# Mutational analysis of a nanobody designed against a DUF1064 protein

The target is a DUF1064 domain-containing protein from Bacteroidota.

Target sequence: MTYNKKYFSNKRTNKFNAKKTEYNGRYYDSILEANYAEQLDWRIKAGEIKEVIPQYKISIDVDSVHIANYYMDFKVILSDGTIEMHEVKGMETPLWRMKWRLSIALNPDWKFVLIK

Starting nanobody (VHH): EVQLVESGGGLVQPGGSLRLSCAASGVTSSIIVMGWFRQAPGKGREFVATHLDLGGGGRTNYADSVKGRFTISRDNAGNSVYLQMNSLRAEDTAVYYCLFKTESSGDIIVVYNYWGQGTQVTVSS

Here is the predicted structure of the unmutated complex.
């Protein structure tokens, strides 16, 4: 499966990055996030995606000890049942990268996609 | 083309030991997770152990059912993962699969999952 930034990046982020953006009755933290939500909706209409859950909470627990929560921008359930976690990331911090990699390691059946 | 080949399975008596190996070929991206999973007849695939690459060192995680008995390790060259299984029990009988997760580079990062074909472990008197 191929992901194409050109398909997902048809808007520039600019002076409105800190302002919430409305799409289809929901507010998103950035223009990029809202544009990506629109792209996911088109994939739902095309029959590729069954369901999209915005702001999906992943509980990161190691050895029954709660380490952190990670709020993924989108949980994407494909029509064949495949679960994908999609993140539209503006800034990568060391804490965020730790959560990202832990989530990947602890959830072997999920596919992860990061759009920078 | 990425291929994973498991080896080291077999028949062993309770209390015995086995060492599983998984070797990857054709890997061109960074391997960020190596792991072992198992599937017993009539059950879903279950987690056994993972090794997570955190840069300055790795972190290992184990299912509660195997802690203290199983040890995951990796080759310093980075393309092989091992599972040392000690004090084996009948309930450890399963097909064991290795898993590699890789992280692509660029503006769109995709984490790919590669599964081996599996190796049978049978613990029986």

The target site comprises a helix bearing Trp100, Arg101, Ile104 and Ala105, a loop around Pro108, a strand leading to the terminal Lys116, and the N-terminal Tyr3 and Lys5. Numbering is sequential along each chain and follows no antibody scheme.

All structures and binding outcomes here are computed predictions, not measurements. Each design mutates the running best, initially the starting nanobody, and mutated residues always belong to the binder.

## The target's helix, strand and N-terminus

Design 1 combines Asp53Pro, Ile109Ser and Tyr112Ser. In CDR2, the Asp53 backbone hydrogen-bonds to target Arg101. In CDR3, Ile109 pairs backbones with target Leu114 and rests against it and Lys116, while Tyr112 has no stable contact. The takeaway is that predicted binding deteriorates. No reliable pose emerges, but serine may be too small to cover the strand.

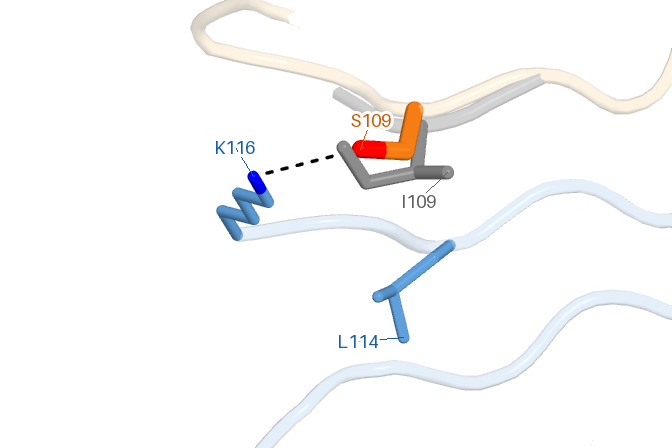
Ile109Ser is shown with the old side chain gray, the new one orange, and target Leu114 and Lys116 blue. Dashes in these pictures mark polar contacts in a single prediction; the text goes by what most predictions agree on, which may be fewer bonds.

Design 2 carries Asp53Glu at the same CDR2 position, plus Glu103Ser and Ile108Thr in CDR3. Glu103 hydrogen-bonds to target Trp100 and forms a salt bridge with Arg101, while Ile108 lies against target Tyr3 and Lys5. These mutations are predicted to make the nanobody bind worse. Its placement is uncertain, though losing the negative charge beside the arginine could contribute.

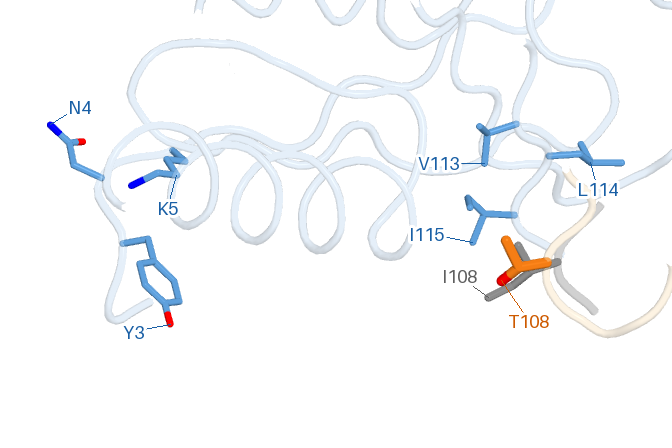
Ile108Thr is shown near target Tyr3 and Lys5.

Design 3 makes Asp107Glu and Val110Leu in CDR3. Asp107 forms a salt bridge with target Lys5 and a backbone hydrogen bond with Lys116, and Val110 touches target Tyr3. This binder is expected to underperform the running best by a wide margin. Its contacts are unresolved, but both mutations add length while preserving chemistry, suggesting limited room.

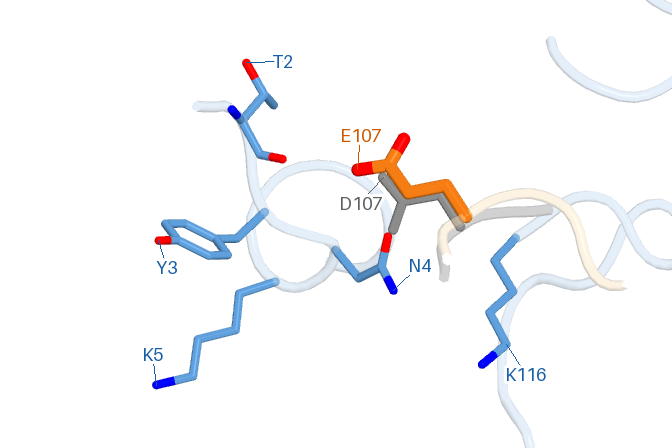
Asp107Glu is shown with target Tyr3, Lys5 and Lys116.

Design 4 joins Leu54Gln and Arg59Ile in CDR2 with Val111Ala in CDR3. Leu54 touches target Met98, Arg59 has no steady partner, and Val111 sits against target Ile104 and Phe112, pairing backbones with the latter. The variant's predicted affinity sinks far below the running best. Without a dependable pose, lost hydrophobic contact is only a plausible cause.

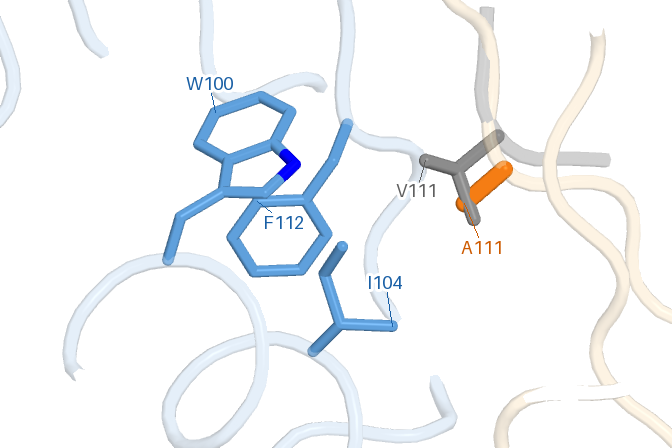
Val111Ala is shown with target Trp100, Ile104 and Phe112.

Design 5 pairs Val33Ile in CDR1 with Ile109Thr. Val33 meets target Ala105, and Ile109 covers target Leu114 and Lys116. In terms of modelled binding, the pair makes the binder far inferior to the running best. No clear pose results, although polar threonine may suit the strand surface poorly.

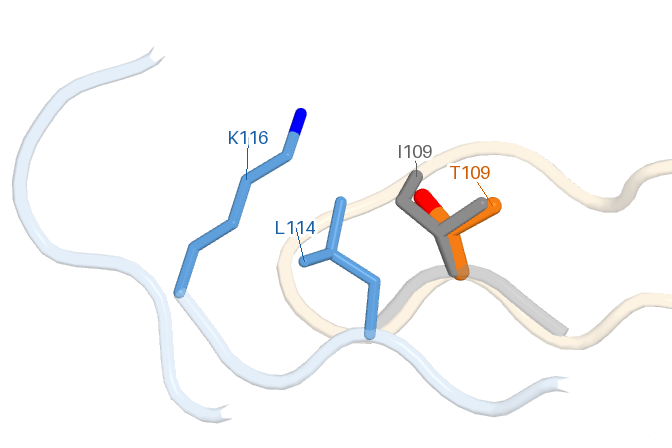
Ile109Thr is shown beside target Leu114 and Lys116.

Design 6 introduces Leu52Val and Tyr112Leu. Leu52 in CDR2 lies across target Arg101, Leu102 and Ala105, whereas Tyr112 lacks a consistent contact. Our model estimates that the mutations diminish binding. The geometry is unsettled, but the shorter valine may fail to reach the helix.

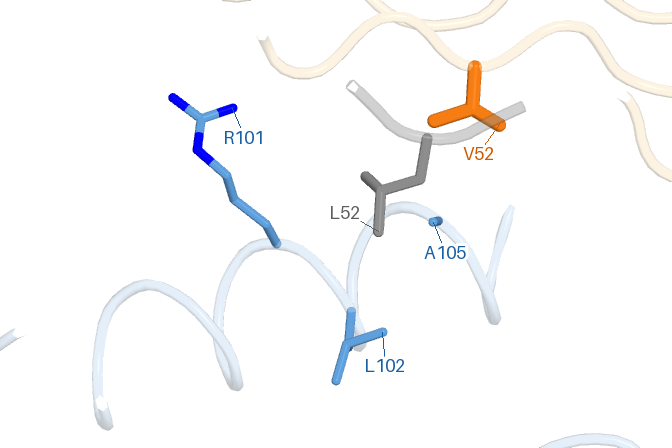
Leu52Val is shown with target Arg101, Leu102 and Ala105.

Design 7 applies Leu54Tyr and Ile109Met, replacing the side chains against target Met98 and against target Leu114 and Lys116, respectively. The predicted result is that binding deteriorates. New contacts cannot be assigned, though a bulky ring or a flexible methionine might fit less snugly.

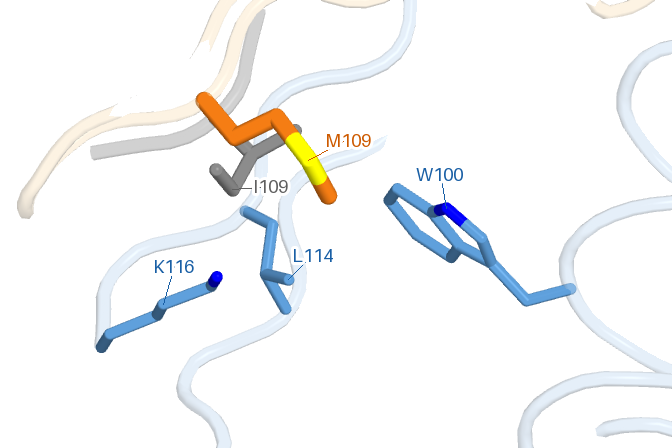
Ile109Met is shown with target Trp100, Leu114 and Lys116.

## The helix and its adjoining loop and strand

Design 8 combines Lys101Gln and Asp107Leu. Lys101 in CDR3 hydrogen-bonds to the backbone of target Ile104, Asn107, Pro108 and Trp110, and Asp107 pairs with target Lys5. The mutations are computed to make the nanobody bind much worse, and it has no trustworthy pose. Neutral glutamine probably substitutes poorly for a positive charge among the carbonyls at the helix end, and leucine cannot form a salt bridge.

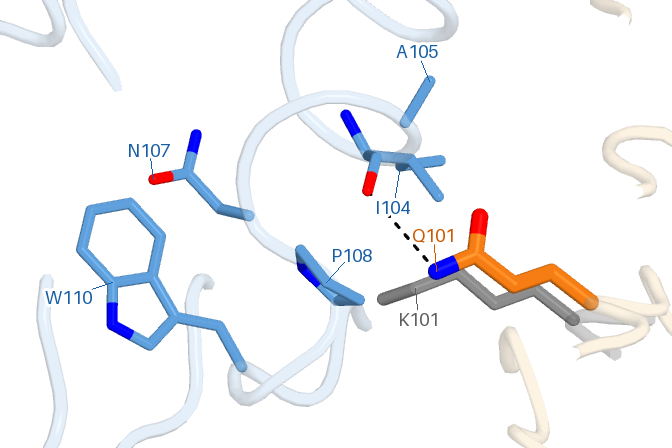
Lys101Gln is shown with target Ile104, Asn107, Pro108 and Trp110.

Design 9 makes Val33Phe and Leu52Ile. Both original residues touch target Ala105, and Leu52 also reaches target Arg101 and Leu102. This binder is predicted to outbind the running best, and both mutations are carried forward. Phe33 rests on target Ala105, and Ile52 on target Arg101 and Ala105. Binder Leu54 picks up target Leu102, while binder Asp107 loses its salt bridge. The pair may fill the space over the helix better, though neither mutation can be credited alone.

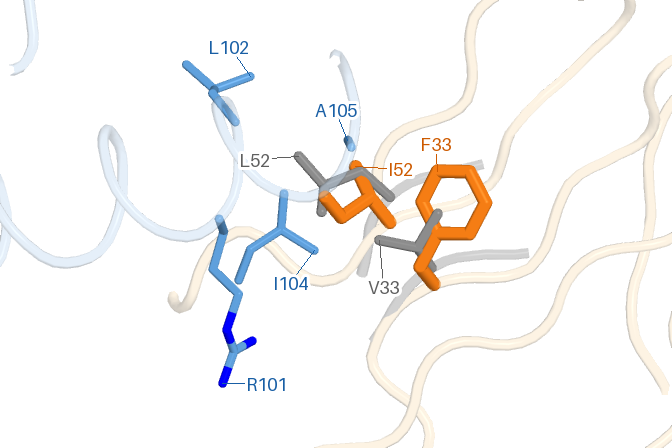
Leu52Ile and Val33Phe are shown with target Arg101, Leu102, Ile104 and Ala105.

Design 10 introduces Phe33Pro, Ile52Leu and Gly55Leu. Phe33 and Ile52 make the helix contacts just described, and Gly55 in CDR2 grazes target Arg97. The variant's expected affinity falls far below the running best. It cannot be placed reliably, but adding proline or removing glycine could distort the binder's loops.

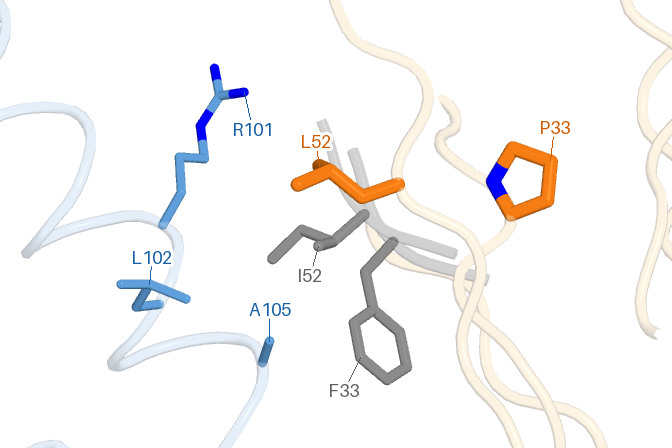
Ile52Leu and Phe33Pro are overlaid on the earlier pose near target Arg101, Leu102 and Ala105.

Design 11 pairs Ile109Phe with Val111Lys. Ile109 lies on target Leu114 and Lys116, and Val111 on target Ile104 and Phe112. In predicted binding, this variant is greatly inferior to the running best. Its pose is uncertain, although a charge in the hydrophobic patch is probably costly and the ring may crowd the strand.

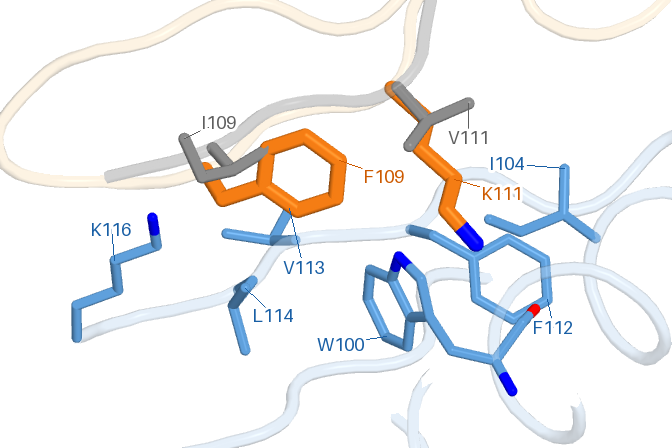
Ile109Phe and Val111Lys are overlaid on the earlier pose near target Ile104, Phe112, Leu114 and Lys116.

## The interface periphery and the helix-loop surface

Design 12 makes Gly58Glu in CDR2 and Thr102Val in CDR3, where neither original residue contacts the target steadily. Our model estimates that the pair boosts binding greatly, and both are kept. The new residues also lack steady contacts, so the interface does not explain the gain. An effect on the binder's loop conformation is possible.

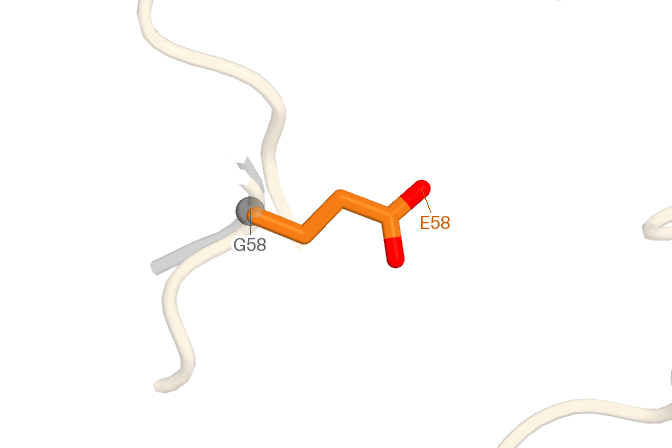
Gly58Glu is shown with no target residue close enough to draw.

Design 13 introduces Leu99Lys and Ile108Asp in CDR3. Leu99 rests on target Pro108, and Ile108 now only brushes target Val113 and Leu114. The upshot is that predicted binding deteriorates sharply. No dependable pose is available, but charged groups may be hard to accommodate beside these nonpolar residues.

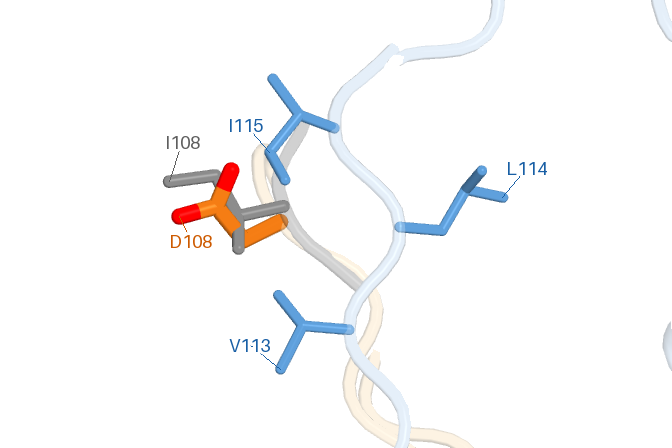
Ile108Asp is overlaid on the earlier pose beside target Val113, Leu114 and Ile115.

Design 14 combines Leu54Val, Gly106Arg and Asp107His. Leu54 lies against target Arg101 and Leu102. In CDR3, Gly106 skims target Lys116, to whose backbone binder Asp107 is hydrogen-bonded. The mutations are expected to make the nanobody bind far worse. Contacts are unresolved, but valine shortens the reach to the helix, and a more positive CDR3 may repel the target's lysines.

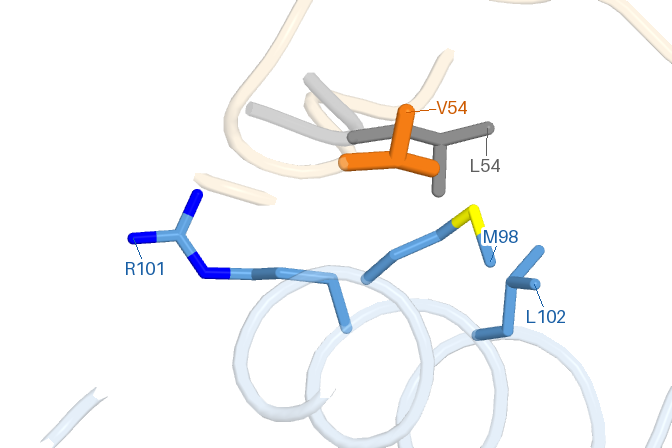
Leu54Val is shown with target Met98, Arg101 and Leu102.

Design 15 applies Leu54Phe and Leu99Met to the leucines facing the target's helix and Pro108, respectively. This binder is predicted to underperform the running best substantially. Phe54 only grazes target Arg101, while Met99 retains the proline contact and binder Lys101 gains a hydrogen bond to the target Trp110 backbone. Lost helix packing seems the likelier cause, although the mutations are not tested separately.

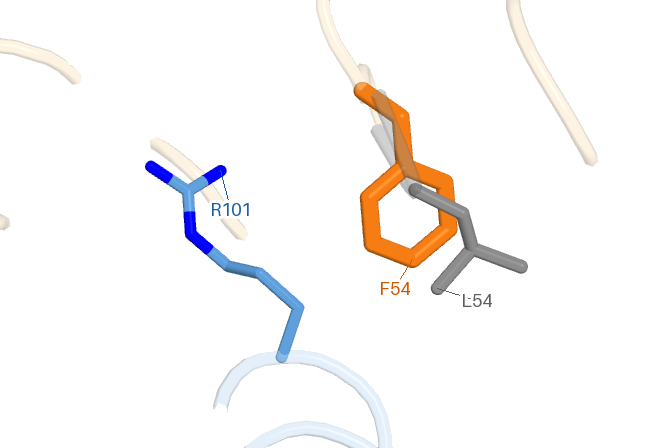
Leu54Phe is shown near target Arg101, with the old binder overlaid on the new pose.

## The CDR3 strand and the surrounding loops

Design 16 makes Val110Ile and Asn113Asp in CDR3. Val110 now sits against target Val113, and Asn113 hydrogen-bonds to the backbone of target Pro108 and Trp110. The variant's computed affinity drops far below the running best. Both new residues make only glancing contacts. Binder Leu54 loses its packing against target Arg101, and binder Leu99 against target Pro108, although binder Glu103 gains a hydrogen bond to target Trp100. Aspartate lacks asparagine's hydrogen-bond donor, which may loosen the hold on the loop.

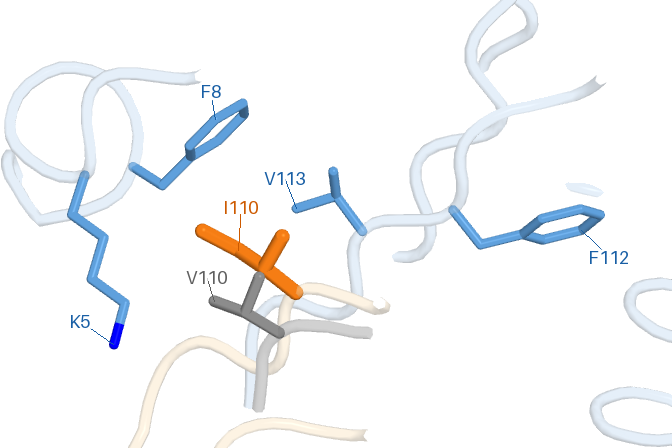
Val110Ile is shown near target Phe112 and Val113, with the old binder overlaid on the new pose.

Design 17 carries Ser29Phe and Met34Ser in CDR1 and Gly57Ser in CDR2, all at positions without stable target contacts. In modelled binding, it is superior to the running best, which it replaces. The new residues likewise have no steady partners. Binder Ile52 gains packing against target Arg101, while binder Arg45 loses a salt bridge to target Asp109 and binder Val110 loses its packing against target Val113. These shifts do not clearly explain the improvement.

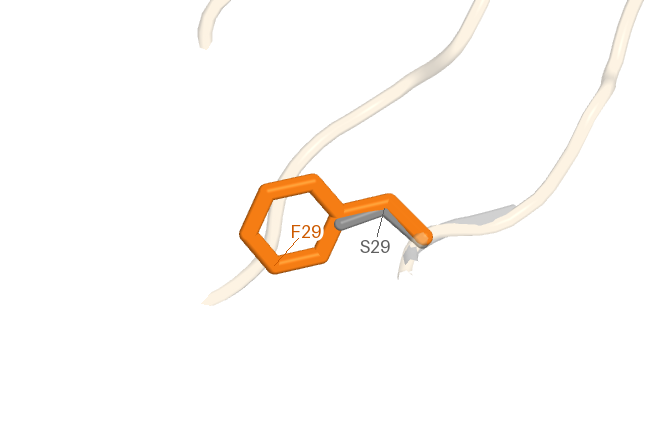
Ser29Phe is shown with the old binder overlaid on the new pose and no target residue near enough to draw.

Design 18 pairs Asp107Gln with Ile108Asn. Asp107 touches target Lys5 and bonds to the Lys116 backbone, and Ile108 lies against target Tyr3 and Lys5. Our model estimates that the pair greatly diminishes binding. Gln107 merely brushes target Lys116, while Asn108 meets target Ile115 and hydrogen-bonds to the Lys116 backbone. Binder Asp64 also approaches target Asp63. Lost N-terminal packing and this like-charge encounter may outweigh the new bond.

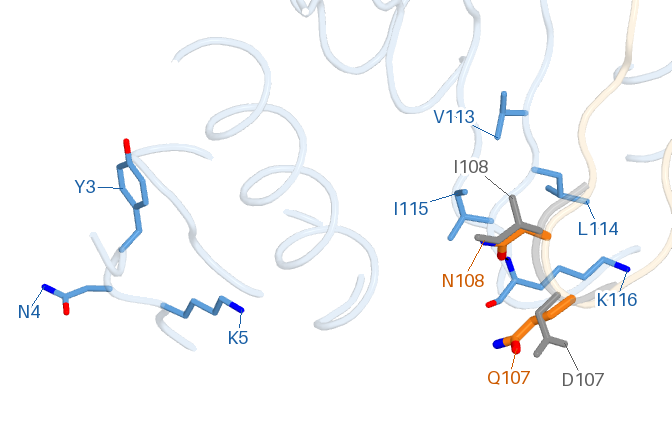
Ile108Asn and Asp107Gln are shown with target Tyr3, Lys5, Ile115 and Lys116.

## The whole interface

Design 17 is the overall best, with a confidently modelled interface and far better predicted binding than the start. It carries Ser29Phe, Val33Phe, Met34Ser, Leu52Ile, Gly57Ser, Gly58Glu and Thr102Val.

Final sequence: EVQLVESGGGLVQPGGSLRLSCAASGVTFSIIFSGWFRQAPGKGREFVATHIDLGGSERTNYADSVKGRFTISRDNAGNSVYLQMNSLRAEDTAVYYCLFKVESSGDIIVVYNYWGQGTQVTVSS

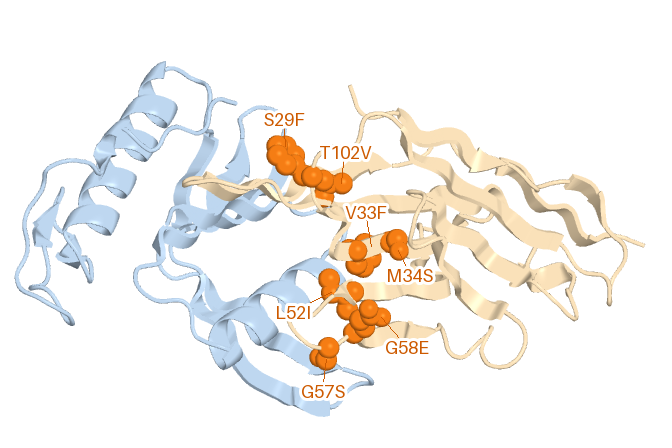
The final complex is shown with the target pale blue, the binder pale orange, and side chains that differ from the start as orange spheres.

Because every design changes several residues, preferences at single positions are inferences. Over the target helix, the predictions favor hydrophobic cover from binder Ile32, Phe33, Ile52 and Leu54, with acidic Asp53 and Glu103 beside target Arg101. At the loop, they favor binder Phe37 and Leu99 against target Pro108, and binder Lys101 and Asn113 as hydrogen-bond donors to the target backbone. Along the strand and N-terminus, they favor binder Asp107 followed by the branched, nonpolar Ile108, Ile109, Val110 and Val111, with positions 107, 109 and 111 pairing backbones with the target.

Positions without direct contacts also merit exploration, since two of the three improving designs change only such residues. The predictions disfavor polar or charged replacements at hydrophobic contacts, removal of the donors facing the loop, and even conservative changes along the strand-pairing segment of CDR3.